Q: What is the target, and where does the binder sit?

A: It is an ACT domain-containing protein from Eubacteriales, possibly just one domain of it. The binder, a nanobody, is modelled against a patch of strands and neighbouring loops. All structures and outcomes here come from computer prediction, and none is measured.

Q: The target sequence is MSIKQVSIFIENATGQLADVTKFIADNNINLRALCIADSQDFGIVRIICENPENTVETLSDAGFVTKITEVFAVELTDEAGSLSKALRVLADAGVEVEYTYAFLSTKKNATAYMIFRVDDNEKAIKALTDKNINIISQTDIF

The starting nanobody, numbered sequentially rather than by an antibody scheme, is EVQLVESGGGLVQAGGSLRLSCVASGISIEGDALAWYRQPPGNERDWVATIYGTGTKYADSVKGRFTVSRDNAKNTLYLQMNSLEPEDTATYYCWDILDPIWGQGTLVTVSS

What contacts does it make?

A: In CDR3, I97 rests on target F9, F42 and I44, while L98 lies against S7, F9, I44, V65, T66 and K67. Binder D32 (CDR1) and D96 (CDR3) form salt bridges to target K67, and D99 forms one to R117. Binder A33 and Y52 also touch F9, and framework W47 meets target D41. This is the first parent, the best design so far, against which a variant is judged.

Q: What happens with D32->F + L98->K?

A: Computed binding drops sharply, and no reliable pose emerges. The swaps remove an acid from beside target K67 and put a positive charge on a largely nonpolar patch next to that lysine. Either could be costly.

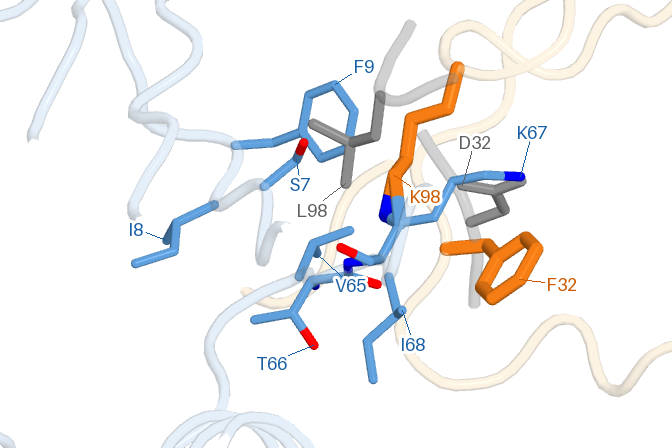
L98->K and D32->F near target F9, V65 and K67, with old side chains gray, new ones orange and target residues blue. Here and below, any dashes link polar atoms that lie close in one sampled model; only those that persist from model to model count as bonds in the text.

Q: And Y52->F + K57->L + L98->T?

A: These are expected to hurt badly, and the binder's placement becomes uncertain. In the parent's CDR2, Y52 hydrogen-bonds to target E11, and K57 to the backbone of target D41. Both side chains lose their polar groups, while threonine offers less nonpolar surface than L98.

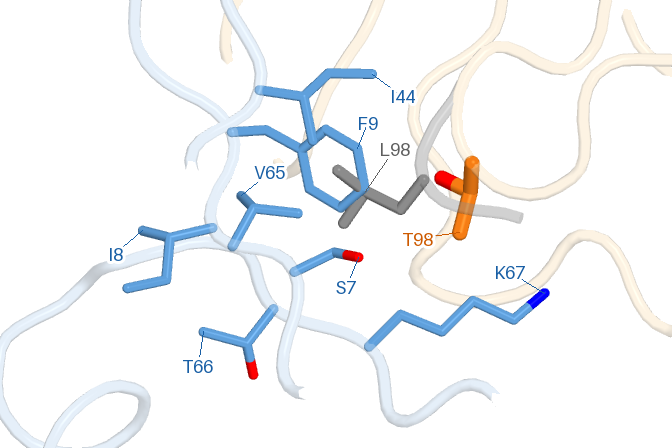
L98->T beside target F9, I44 and V65.

Q: What about G53->F + D99->E?

A: A large reduction in affinity is expected, with no dependable pose. G53 in CDR2 only grazes target V65, and a ring may not fit there. Glutamate keeps the charge that D99 offers target R117, but its extra length could misplace it.

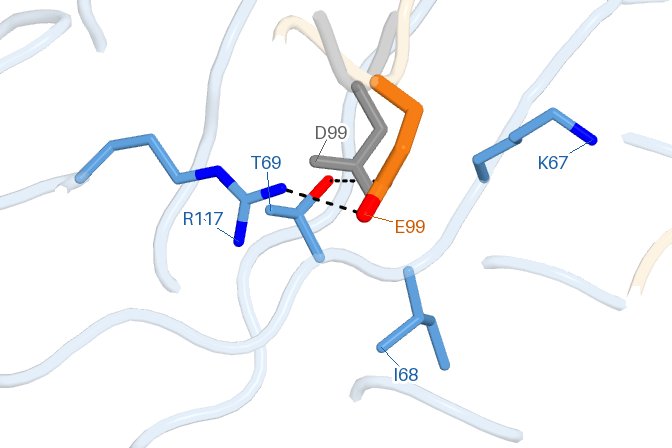
D99->E near target K67 and R117.

Q: How does D32->A + T50->I + D96->N fare?

A: Computed binding goes down. In CDR2, I50 settles against target F9 and F42, where threonine only brushed F42. But both original salt bridges to target K67 vanish. Binder D99 picks up that lysine, apparently without making up the loss.

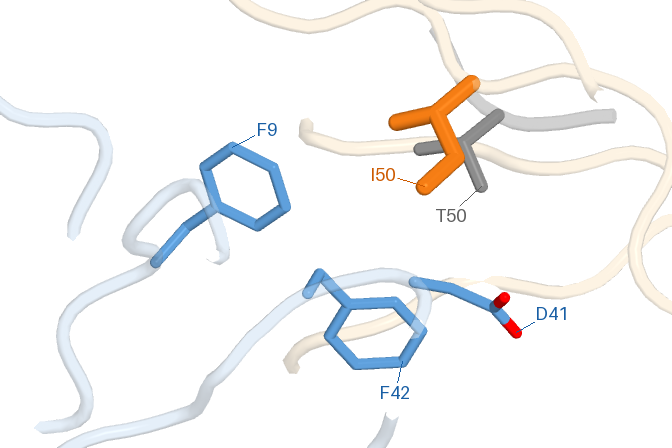
T50->I beside target F9, D41 and F42.

Q: What does I27->V + D32->P + L98->V do?

A: It is expected to hurt greatly, leaving no trustworthy pose. I27 in CDR1 hardly reaches target K67, so the likelier causes are proline, which removes a salt bridge and constrains the loop, and valine, which may be too short to cover leucine's patch.

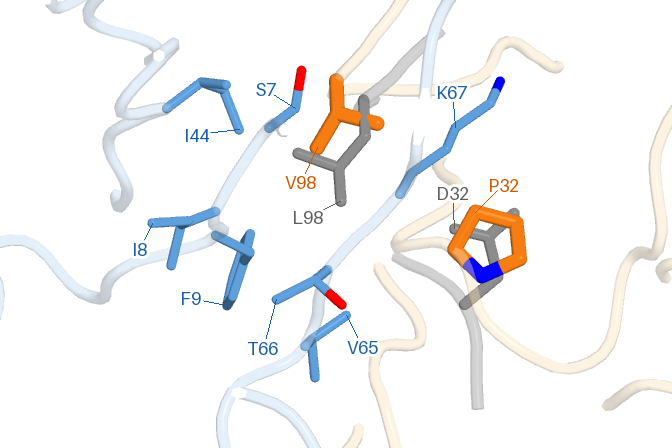
L98->V and D32->P near target F9, I44 and K67.

Q: And Y52->W + G53->S + T54->G, all in CDR2?

A: This is expected to enhance affinity, and it becomes the parent. W52 gives up tyrosine's hydrogen bond to target E11 but lies across F9, E11 and V65, so broader coverage may outweigh that bond. S53 skims target G63 and V65, and position 54 makes no lasting contact before or after. Binder L98 also reaches target I8.

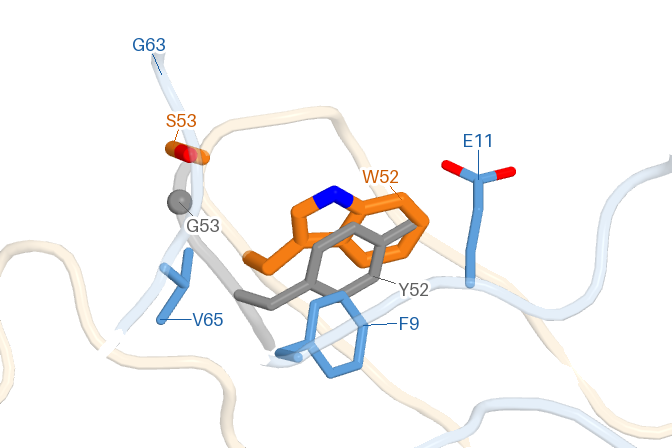
Y52->W and G53->S beside target F9, E11, G63 and V65.

Q: What comes of T50->R + L98->Y?

A: Computed binding falls steeply, and the pose is unresolved. In the parent, T50 and L98 both lean on target F9. A long charged chain and a bulky polar ring may each be hard to accommodate there.

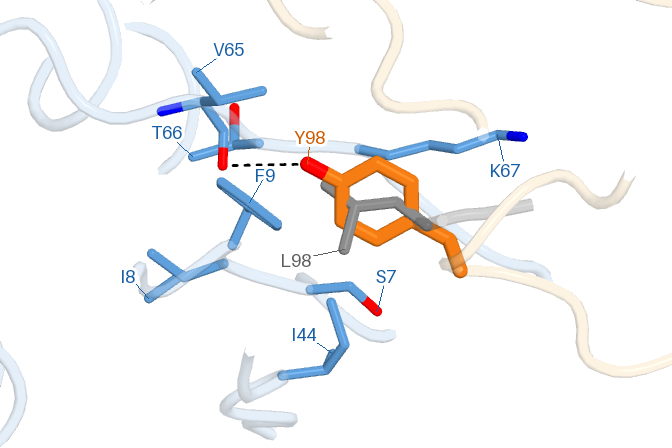
L98->Y beside target F9, I44 and V65.

Q: How about E30->D in CDR1 + W95->I in CDR3?

A: The pair is expected to help, and both swaps are carried forward. Neither position holds a steady contact with the target, before or after, though binder D99 moves its salt bridge from target R117 to K67. An indirect effect on loop shape is possible, but the contacts do not settle it.

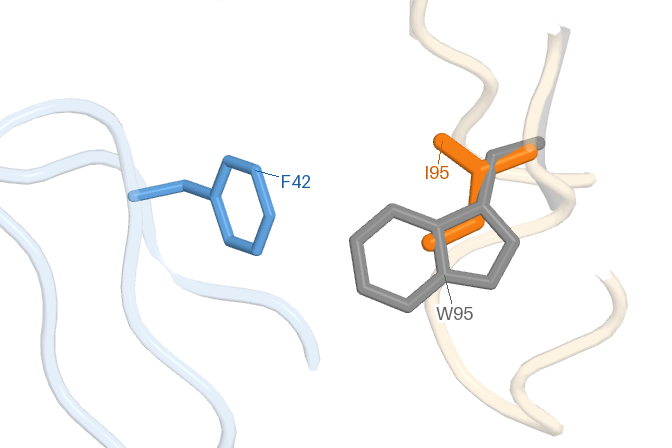
W95->I near target F42.

Q: What follows from D32->G + D96->G?

A: Reduced affinity is expected. Both salt bridges to target K67 go, and binder D99 returns to R117, leaving the lysine without an acidic partner. W52 also slips off target V65. Binder K57 regains a hydrogen bond to target D41's backbone, which seems too little to compensate.

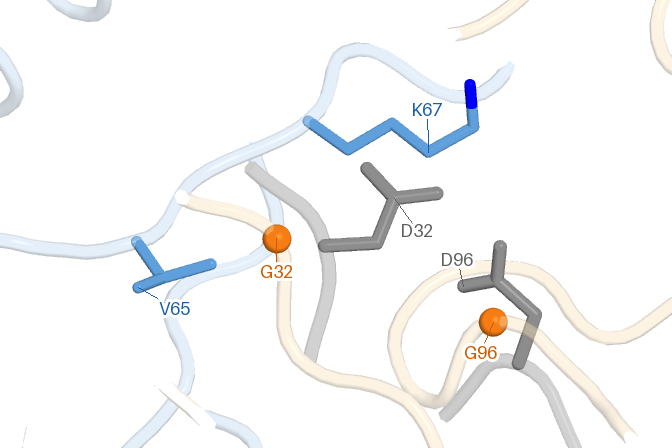
D32->G and D96->G near target V65 and K67.

Q: And T50->A + S53->G + D99->T?

A: Computed binding declines. A50 no longer reaches target F9, and G53 loses serine's faint touch on G63. T99 keeps a backbone hydrogen bond to target R117 and rests on K67, but cannot form a salt bridge, and binder D96 loses its own. Lost packing and lost charge pairing may both matter.

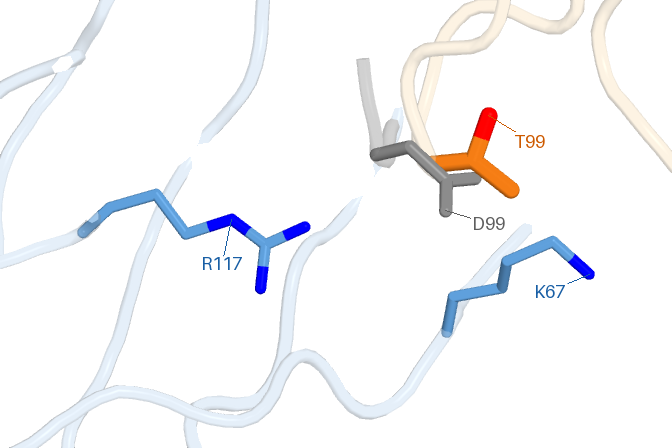
D99->T beside target K67 and R117.

Q: What about W52->Y + S53->G?

A: This reversal is expected to hurt. Tyrosine recovers its hydrogen bond to target E11 but does not cover V65, and glycine again misses G63. Since binder G54 stays, the earlier gain probably owes something to W52, S53 or both.

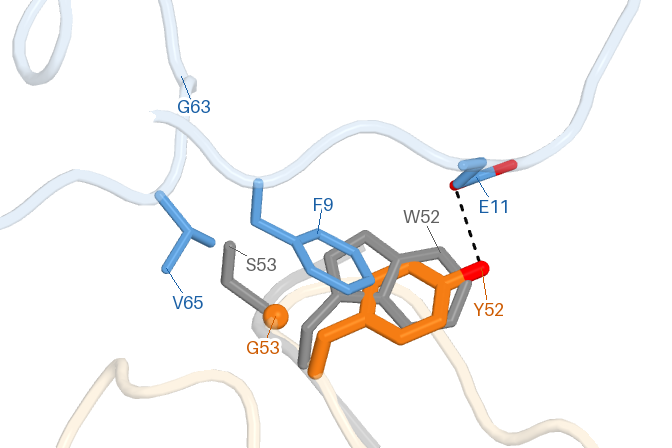
W52->Y and S53->G beside target F9, E11, G63 and V65.

Q: What does G31->S in CDR1 + S53->D do?

A: Computed binding is about level, so the parent stays. The pose shifts, however. Position 31 trades a light touch on target V65 for one on K67, and D53 loses contact. Binder A33 and W52 leave target F9, and W47 leaves D41. New contacts may offset this: binder R45 pairs with target D41, T50 meets V65, and W52 hydrogen-bonds to S60.

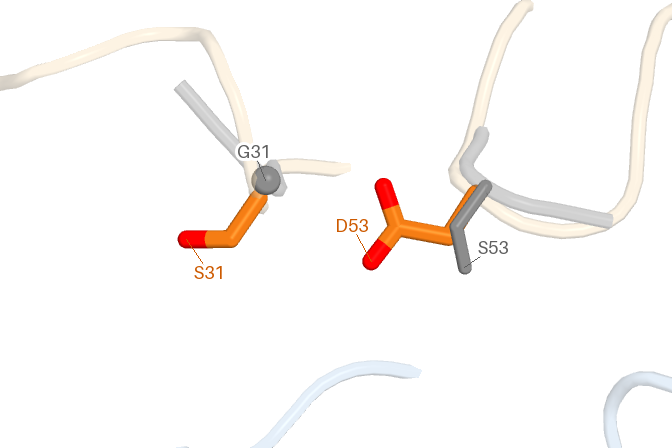
S53->D and G31->S, with the old binder laid onto the new pose and no target residue close enough to be drawn.

Q: How does K57->Y + L98->F turn out?

A: It is expected to reduce affinity greatly. F98 keeps all of leucine's contacts and adds target I8, while binder D99 gains a salt bridge to R117. Position 57 stays peripheral, grazing target F9, E11 and D41 instead of N12, Q40 and D41. These contacts do not explain the drop.

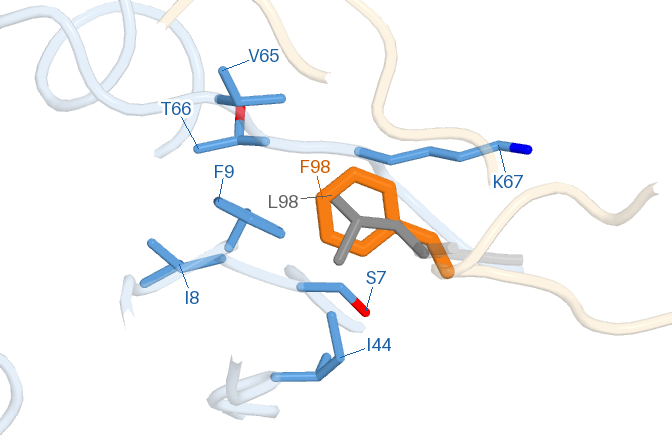
L98->F beside target I8, F9, I44 and V65.

Q: And D32->N + L98->G?

A: Computed binding goes far down, with no credible pose. Asparagine lacks the charge that pairs with target K67, and glycine removes the whole side chain lying across the strands, probably leaving a gap.

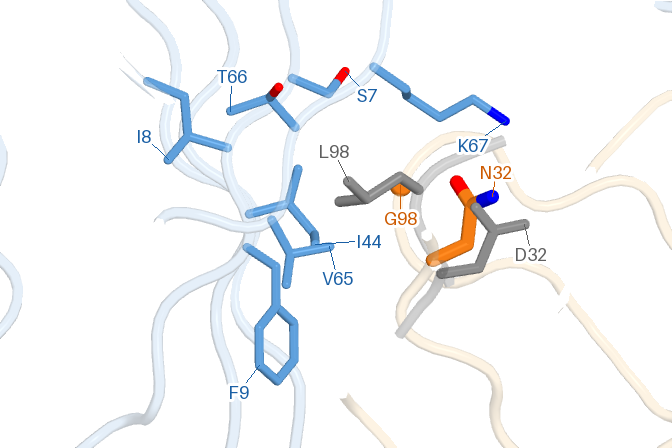
L98->G and D32->N near target F9, I44 and K67.

Q: What happens with D96->T + P100->N in CDR3?

A: Together they are expected to help, and this becomes the parent. N100 hydrogen-bonds to target E98, which proline only brushed. T96 makes no steady contact, and binder D32 now rests on target K67 without a salt bridge, though D99 keeps its own. The new hydrogen bond or a freer loop may outweigh those losses.

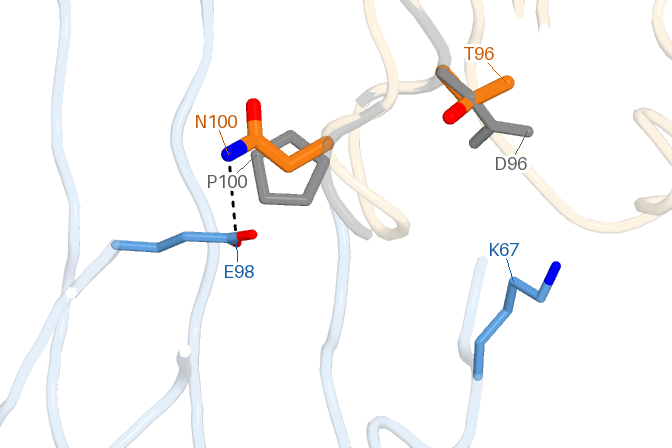
P100->N and D96->T near target K67 and E98.

Q: Which design is best overall?

A: That last variant, carrying E30->D + Y52->W + G53->S + T54->G + W95->I + D96->T + P100->N. Its computed binding is far above the start's, and its interface is predicted with confidence.

Its sequence is EVQLVESGGGLVQAGGSLRLSCVASGISIDGDALAWYRQPPGNERDWVATIWSGGTKYADSVKGRFTVSRDNAKNTLYLQMNSLEPEDTATYYCITILDNIWGQGTLVTVSS

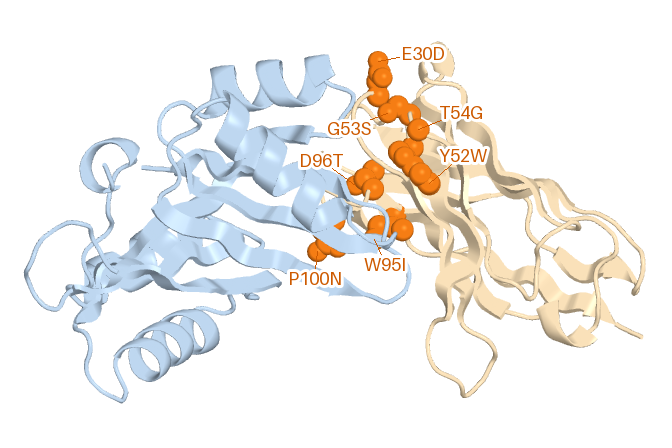
The final complex, with the target pale blue, the binder pale orange and side chains that differ from the start as orange spheres.

Q: So what does this target want from a binder?

A: The predictions favor nonpolar cover over target F9, F42, I44 and V65. Binder I97 and L98 supply the core, with A33 and T50 also against F9. Every variant replacing L98 is expected to hurt greatly, whether the substitute is smaller, aromatic or charged, though each includes other swaps. In CDR2, they favor W52 with S53 over tyrosine with glycine.

Around that core, they favor an acidic partner for target K67, here binder D99 with D32 alongside, while D96 can be given up, at least together with P100->N. Polar edge contacts complete the site: binder N100 hydrogen-bonds to target E98, and framework Y37 to target D41, which W47 also touches. They argue against replacing L98, putting charged bulk beside F9, or removing both D32 and D96 at once.